Target, a bacterial YciI family protein: MSRHFLLFYDAAPSYLERRAAHREEHLERAWAAHRRGELVLGGALAEPVDGAVLLFRADGPQVVEEFARKDPYVINGLVTRWRVREWTTVVGETSATPVYPGRPASGDAKRH

Starting nanobody (numbered sequentially along the chain): EVQLVESGGGLVQAGGSLRLSCVASGILVEDNIMAWYRQPPGNERDWVATIVDDKTGYADSVKGRFTVSRDNAKNTLYLQMNSLEPEDTATYYCWDMTSRIWGQGTLVTVSS

In silico complex, binder last:
Amino acid sequence: MSRHFLLFYDAAPSYLERRAAHREEHLERAWAAHRRGELVLGGALAEPVDGAVLLFRADGPQVVEEFARKDPYVINGLVTRWRVREWTTVVGETSATPVYPGRPASGDAKRH
Amino acid sequence: EVQLVESGGGLVQAGGSLRLSCVASGILVEDNIMAWYRQPPGNERDWVATIVDDKTGYADSVKGRFTVSRDNAKNTLYLQMNSLEPEDTATYYCWDMTSRIWGQGTLVTVSS
């Protein structure tokens, strides 16, 4: 589990009104994924609350796509669209491919 | 190219039933997150139902009356509508979340 993926949710207009009915199950699934070392961080965007971003650590996008497909927020129409993008993290102690000032990455030293 | 073609709409009396169909091409309904939306006259599109893998979700206004299903051999999504009410009058649209493609819609009119 050395790669990072971002899961982006677009929220339905009724998201804040309707999420209470599904939030317990959503959070149970999210915290379970966190305990498995898959979900690193997740949360709603603010001002406006029109989406969410979830950061995963995984070997491929399949575990992230499965999370979304079985998410009660998706199943119950609180999310109108989701997408998964790999995020090449290069800064931070938990980054997948750290790059430091003053040192070329080994792959970068050979690319021109 | 992704295409979704709805059919099965028509005029029905309150308490009656209709089954809507959505024939897909360019995608497999079994591999995608498929949904039904409806647009009442003079209003915006409202979410009705979602099907993904073995899970379904329904808007509160249709729970217990409507059933979403699919026939993978025919690549077709269905909406079985029972106990129809005048407020179910709308144009019904098939939706694929991944491609973000809408069908053309099929009109359902429920008379009192």

Every structure here was a computer model, and every effect on binding was predicted from those modelled interfaces, not measured.

## Variant 1: Gly57→Asn

With Gly57→Asn in the binder's CDR2, predicted affinity fell sharply. Gly57 had only grazed the target's Ile75 and Asn76, and the variant could not be placed reliably enough to show what Asn did there. Glycine has no side chain and allows unusual backbone angles, so the swap may have crowded the target's helix or strained the binder. The starting design remained the parent sequence.

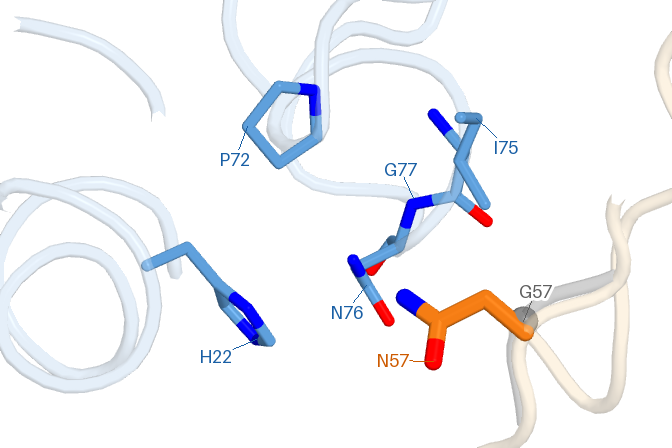
Gly57→Asn laid onto the parent's pose near target Ile75, Asn76 and Gly77, with the old residue in gray, the new one in orange and target residues in blue. Dashes in these pictures mark polar contacts in a single prediction; the description keeps to bonds found in a majority of the models.

## Variant 2: Asn32→Glu and Gly57→Trp

Pairing Asn32→Glu in CDR1 with Gly57→Trp seemed to hurt predicted binding badly. Asn32 had been in light contact with the target's Arg69, so an acid there was chemically plausible, but no dependable complex emerged. Trp is very bulky for the spot beside target Ile75 and Asn76, which made it the likelier culprit given variant 1, though the two effects could not be separated. Neither swap was kept.

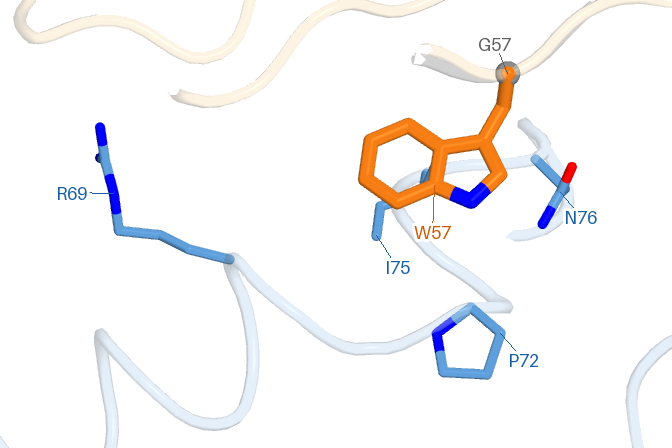
Gly57→Trp laid onto the parent's pose, with target Arg69, Pro72, Ile75 and Asn76.

## Variant 3: Ile33→Gly

When Ile33→Gly was assessed, the binder underperformed the parent sequence in predicted affinity. This CDR1 isoleucine had rested against the target's Arg69, Val74 and Trp82, a surface offering plenty of nonpolar area, including the carbon stem of the arginine. The variant's placement was uncertain, but removing the side chain presumably left that patch uncovered. Ile33 stayed.

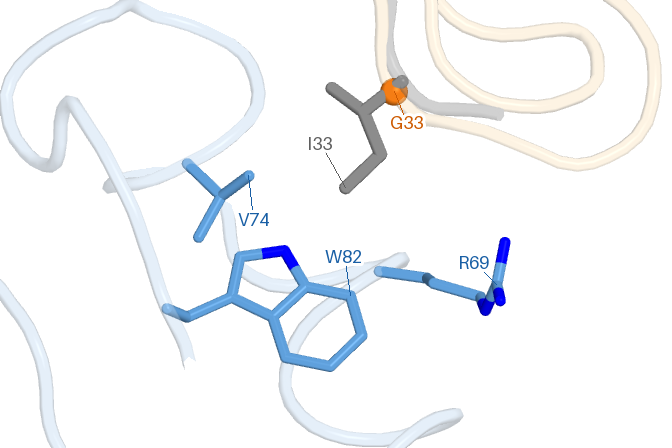
Ile33→Gly with target Arg69, Val74 and Trp82.

## Variant 4: Thr50→Glu and Asp53→Ile

Once the binder carried Thr50→Glu and Asp53→Ile, both in CDR2, its computed affinity dropped steeply. Thr50 had sat against the target's Ile75, while Asp53 had formed a salt bridge with target Arg69 despite lying near the like-charged Glu66. The models settled on no clear arrangement for the variant. Either swap could have done the damage, since one put a charge beside a hydrophobic side chain and the other removed the partner of a charged one. Both were dropped.

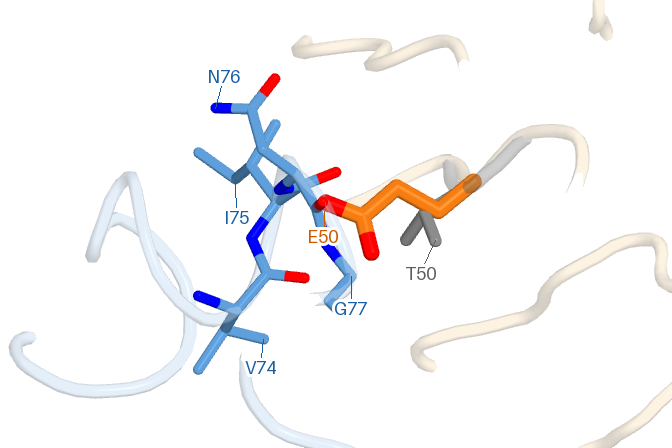
Thr50→Glu laid onto the parent's pose, with target Val74, Ile75, Asn76 and Gly77.

## Variant 5: Thr98→Asp

The Thr98→Asp swap in CDR3 seemed to help, improving predicted binding. Thr98 had made no consistent contact with the target, whereas Asp98 just reached its Arg69. No salt bridge appeared, so the contact itself explained little. A negative charge may simply have suited a target face carrying Arg69, Lys70 and Arg81. This variant became the parent sequence.

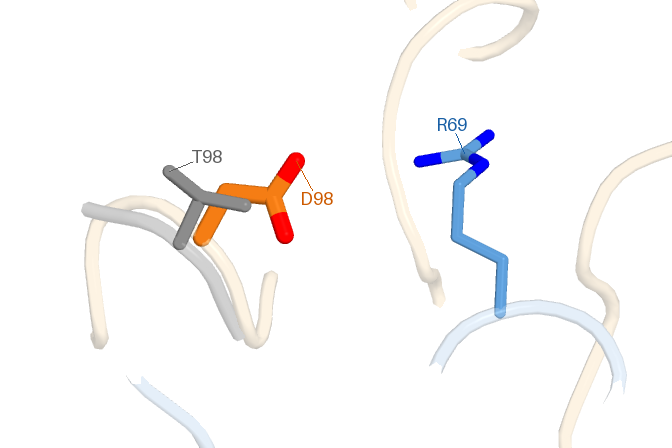
Thr98→Asp with target Arg69.

## Variant 6: Met97→Asn

Tested with Met97→Asn in CDR3, the binder fell far short of the parent sequence in the predictions. Met97 had lain across the target's Val74, Thr80 and Arg81, spanning a helix and a strand. There was no trustworthy model of the Asn complex. Asn is shorter and polar, so it probably could not reproduce the fit of methionine's long, flexible, nonpolar chain. Met97 was retained.

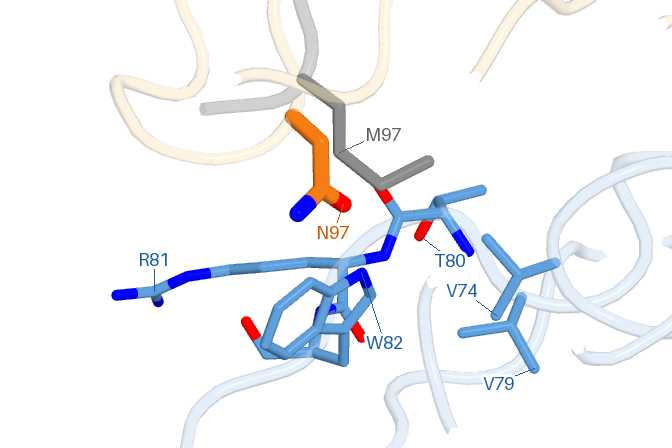
Met97→Asn with target Val74, Val79, Thr80, Arg81 and Trp82.

## Variant 7: Glu30→Gln and Lys55→Met

With Glu30→Gln in CDR1 and Lys55→Met in CDR2, the binder's expected affinity rose. Position 30 had no lasting contact with the target either way. Lys55 had leaned on the target's Ile75, and Met55 kept that contact while also meeting target Lys70.

Methionine offers much of lysine's reach without the positive charge, which plausibly let it settle against the stem of Lys70. That made it the more visible explanation, but neither swap was tried alone. Both went into the new parent sequence.

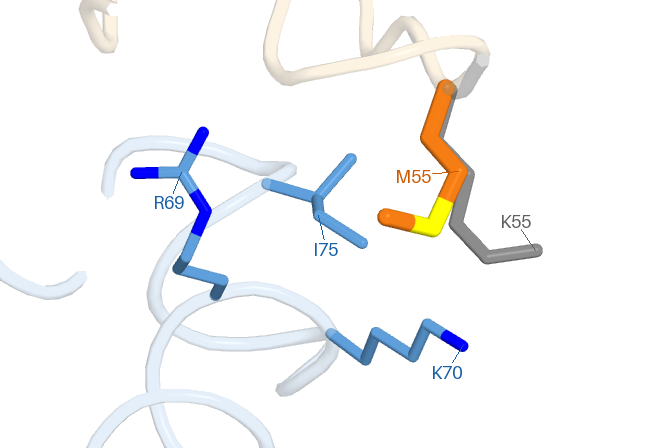
Lys55→Met with target Arg69, Lys70 and Ile75.

## Variant 8: Asp53→Gly and Gly57→Ala

Combining Asp53→Gly and Gly57→Ala appeared very harmful to modelled binding. The first removed the acid that had paired with the target's Arg69, and the second added a methyl group where glycine had skimmed target Ile75 and Asn76. The binder's position could no longer be pinned down. Because the swaps came together, this did not establish whether something as small as Ala could fit at 57. The parent sequence was unchanged.

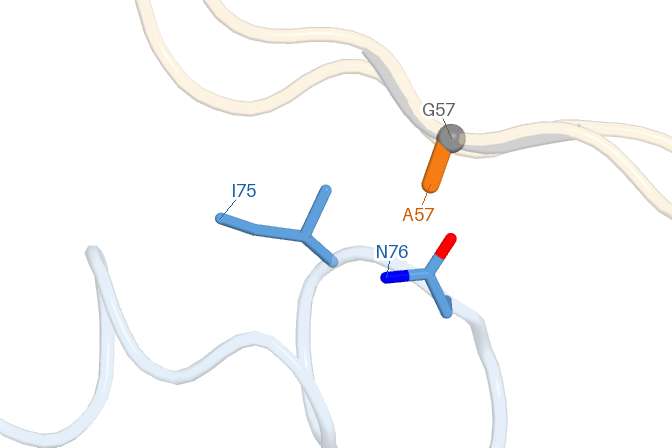
Gly57→Ala laid onto the parent's pose, with target Ile75 and Asn76.

## Variant 9: Met97→Phe

Assessed with Met97→Phe, the binder was predicted to do far worse than the parent sequence. In that parent, Met97 lay along the target's Thr80 and Arg81, while the Phe variant gave no reliable binding geometry. Phe preserved the nonpolar character but replaced a bendable chain with a broad, rigid ring. Together with the Asn result, this suggested that the site depended on methionine's shape and that hydrophobicity alone was not enough. The swap was discarded.

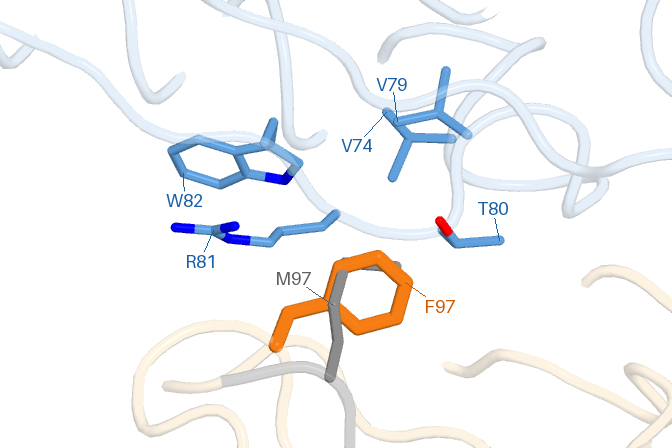
Met97→Phe with target Val74, Val79, Thr80, Arg81 and Trp82.

## Variant 10: Gly57→Pro

When the binder carried Gly57→Pro, its predicted affinity plunged. Glycine's faint contact with the target's Ile75 and Asn76 gave way to a complex too uncertain to interpret. Proline adds bulk, restricts the backbone and removes an amide hydrogen. As with Asn, the likely problem was lack of room or loss of a conformation that glycine permitted. A residue can matter greatly while contributing little contact, and Gly57 stayed.

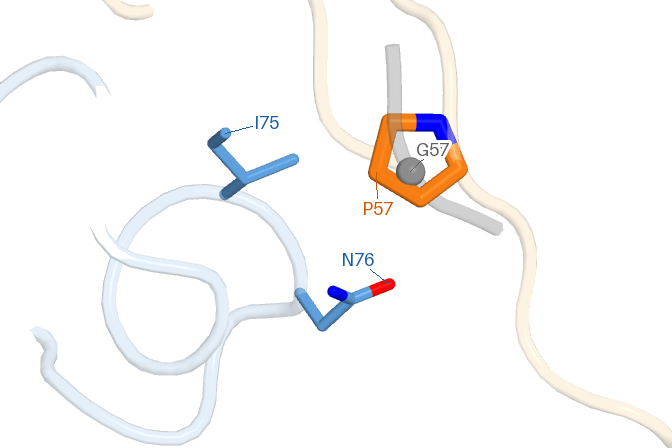
Gly57→Pro with target Ile75 and Asn76.

## Variant 11: Asp53→Thr

The Asp53→Thr swap seemed to cost a great deal of predicted affinity. Asp53 had held the salt bridge to the target's Arg69, and with Thr the models found no convincing way to seat the binder. Thr is small and polar but neutral, so the lost charge pairing was the natural explanation. This swap isolated position 53, and it suggested that losing Asp could by itself have accounted for variants 4 and 8. It was not carried forward.

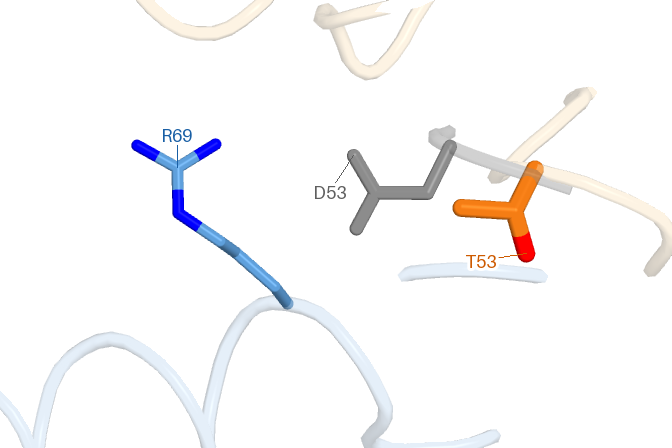
Asp53→Thr with target Arg69.

## Variant 12: Ile33→Phe

On assessing Ile33→Phe, the calculations put the binder well below the parent sequence. In this parent Ile33 was nestled against the target's Trp82, and the variant's contacts could not be determined. An aromatic ring might seem a good partner for tryptophan, but Phe is larger and flatter than Ile. Since Gly had also lowered predicted binding, the space apparently called for a side chain of intermediate size. The parent kept Ile33.

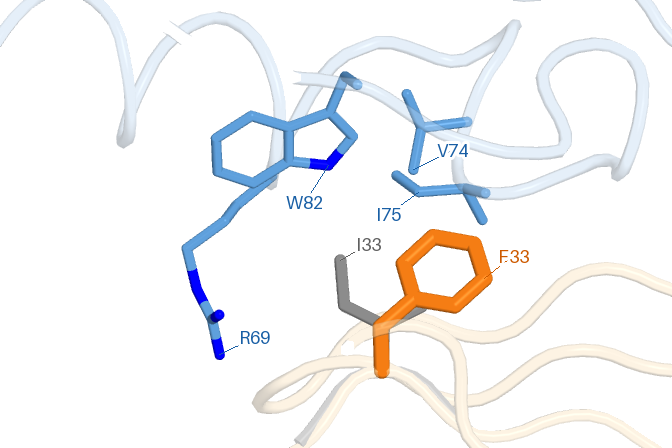
Ile33→Phe laid onto the parent's pose, with target Arg69, Val74, Ile75 and Trp82.

## Variant 13: Arg100→Gln

With Arg100→Gln in CDR3, the binder's predicted affinity climbed markedly. Arg100 had pressed against the target's Arg81, bringing like charges close together. Gln100 still lay against Arg81 and also formed a hydrogen bond to the backbone of target Thr80.

The gain probably came from both relieving the repulsion and adding that bond. Glutamine is long enough to keep the side-chain contact, and its neutral amide suits an exposed backbone group on a strand. This variant became the parent sequence.

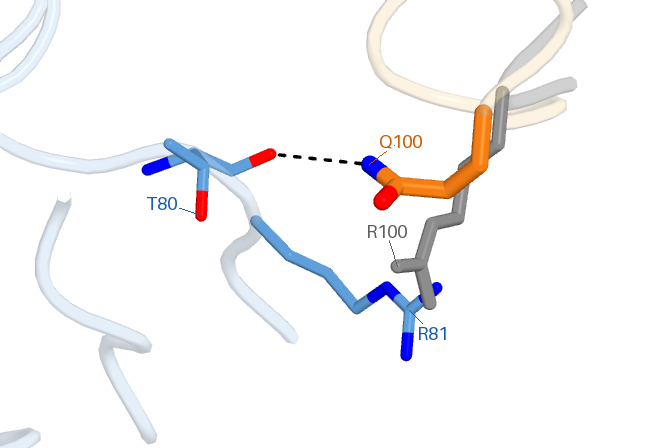
Arg100→Gln with target Thr80 and Arg81.

## Variant 14: Gln100→Met

The Gln100→Met swap appeared to weaken modelled binding. Met100 stayed against the target's Arg81 but lost the hydrogen bond to the Thr80 backbone. Nearby, the binder's Trp95 came away from target Thr80, while its Met97 picked up contact with target Val74. Met is neutral and similar in length to Gln, so the comparison suggested that the amide did useful work beyond merely replacing a positive charge. Gln100 was kept.

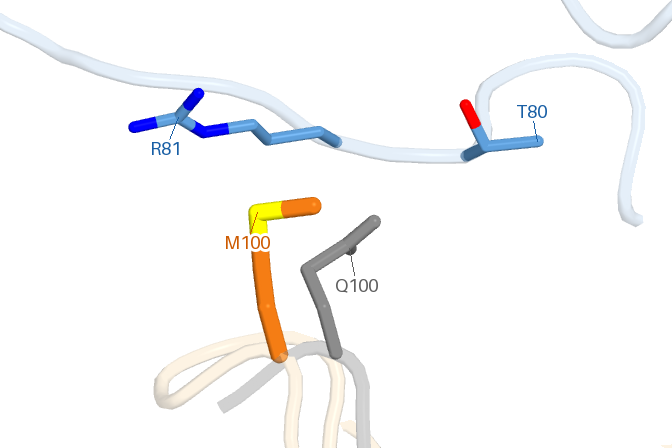
Gln100→Met with target Thr80 and Arg81.

## Variant 15: Tyr58→Asn

Evaluated with Tyr58→Asn in CDR2, the binder performed about like the parent sequence in the predictions. Both the old and new residues only brushed the target's Asn76. The aromatic ring evidently added little to the interface, and this position accepted a substitution even though neighboring Gly57 had not. With no clear gain, Tyr58 remained.

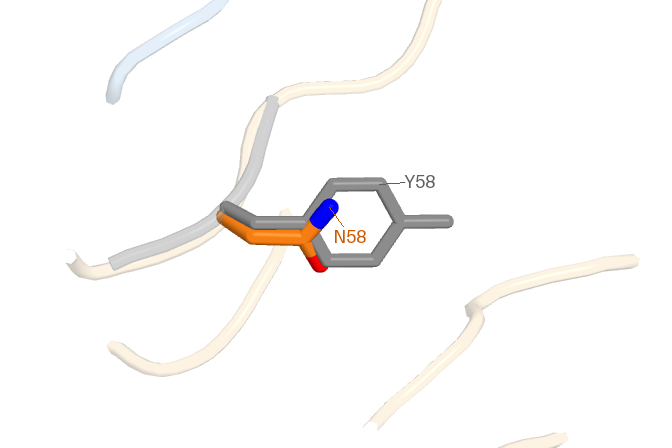
Tyr58→Asn, with no target residue close enough to be drawn.

## Variant 16: Ile33→Ser

When the binder carried Ile33→Ser, its computed affinity fell a long way. Ile33 had fitted against the target's Arg69 and Trp82, which Ser33 scarcely reached. The effect also spread, as target Arg69 lost both its backbone hydrogen bond with the binder's Asp31 and its salt bridge with the binder's Asp53. The binder's Trp95 traded its packing against target Thr80 for a hydrogen bond to that residue's backbone.

Ile33 therefore seemed to help hold Arg69 where its polar partners could reach it. That fitted the Gly and Phe results too, since either too little or too much bulk could disturb the arrangement. The swap was rejected.

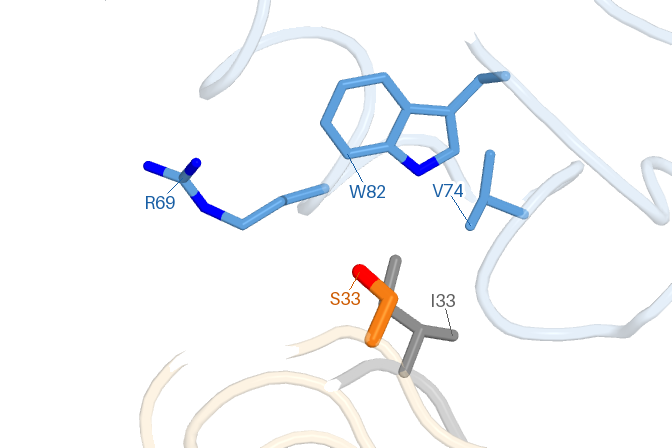
Ile33→Ser with target Arg69, Val74 and Trp82.

## The resulting design

The best design overall was variant 13, which carried Glu30→Gln, Lys55→Met, Thr98→Asp and Arg100→Gln. It was predicted to bind far better than the starting nanobody, and its interface was modelled with confidence.

Final sequence: EVQLVESGGGLVQAGGSLRLSCVASGILVQDNIMAWYRQPPGNERDWVATIVDDMTGYADSVKGRFTVSRDNAKNTLYLQMNSLEPEDTATYYCWDMDSQIWGQGTLVTVSS

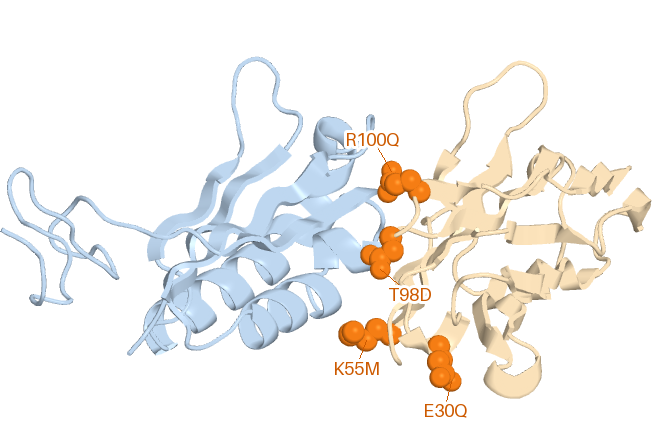
The whole final complex, with the target in pale blue, the binder in pale orange and the side chains that differ from the start as orange spheres.

## What this target wants from a binder

Around the target's Arg69, the predictions favored an acid at binder position 53 for the salt bridge and a medium-sized, branched hydrophobe at 33, where Ile also met target Trp82. The binder's Asp31 added a backbone hydrogen bond to the same arginine. Asp at 98 was favored as well, perhaps for its charge.

Along the target's helical Ile75, the models placed the binder's Thr50, Val52 and Met55, with Met55 extending to Lys70. Uncharged side chains looked best suited there, although none of these positions was tested alone. Framework Trp47, which was never varied, covered target Arg18, Asn76 and Gly77. Glycine was preferred at binder position 57, while 58 tolerated Asn as well as Tyr.

At the target's Thr80 and Arg81, the predictions favored flexible Met at binder position 97 and a neutral hydrogen-bonding side chain, Gln, at 100, with Trp95 also resting on Thr80.

Above all, they argued against putting a positive charge beside target Arg81, removing the binder's acid at 53, shrinking or enlarging Ile33, replacing Met97 with a short polar residue or a rigid ring, and giving up Gly57.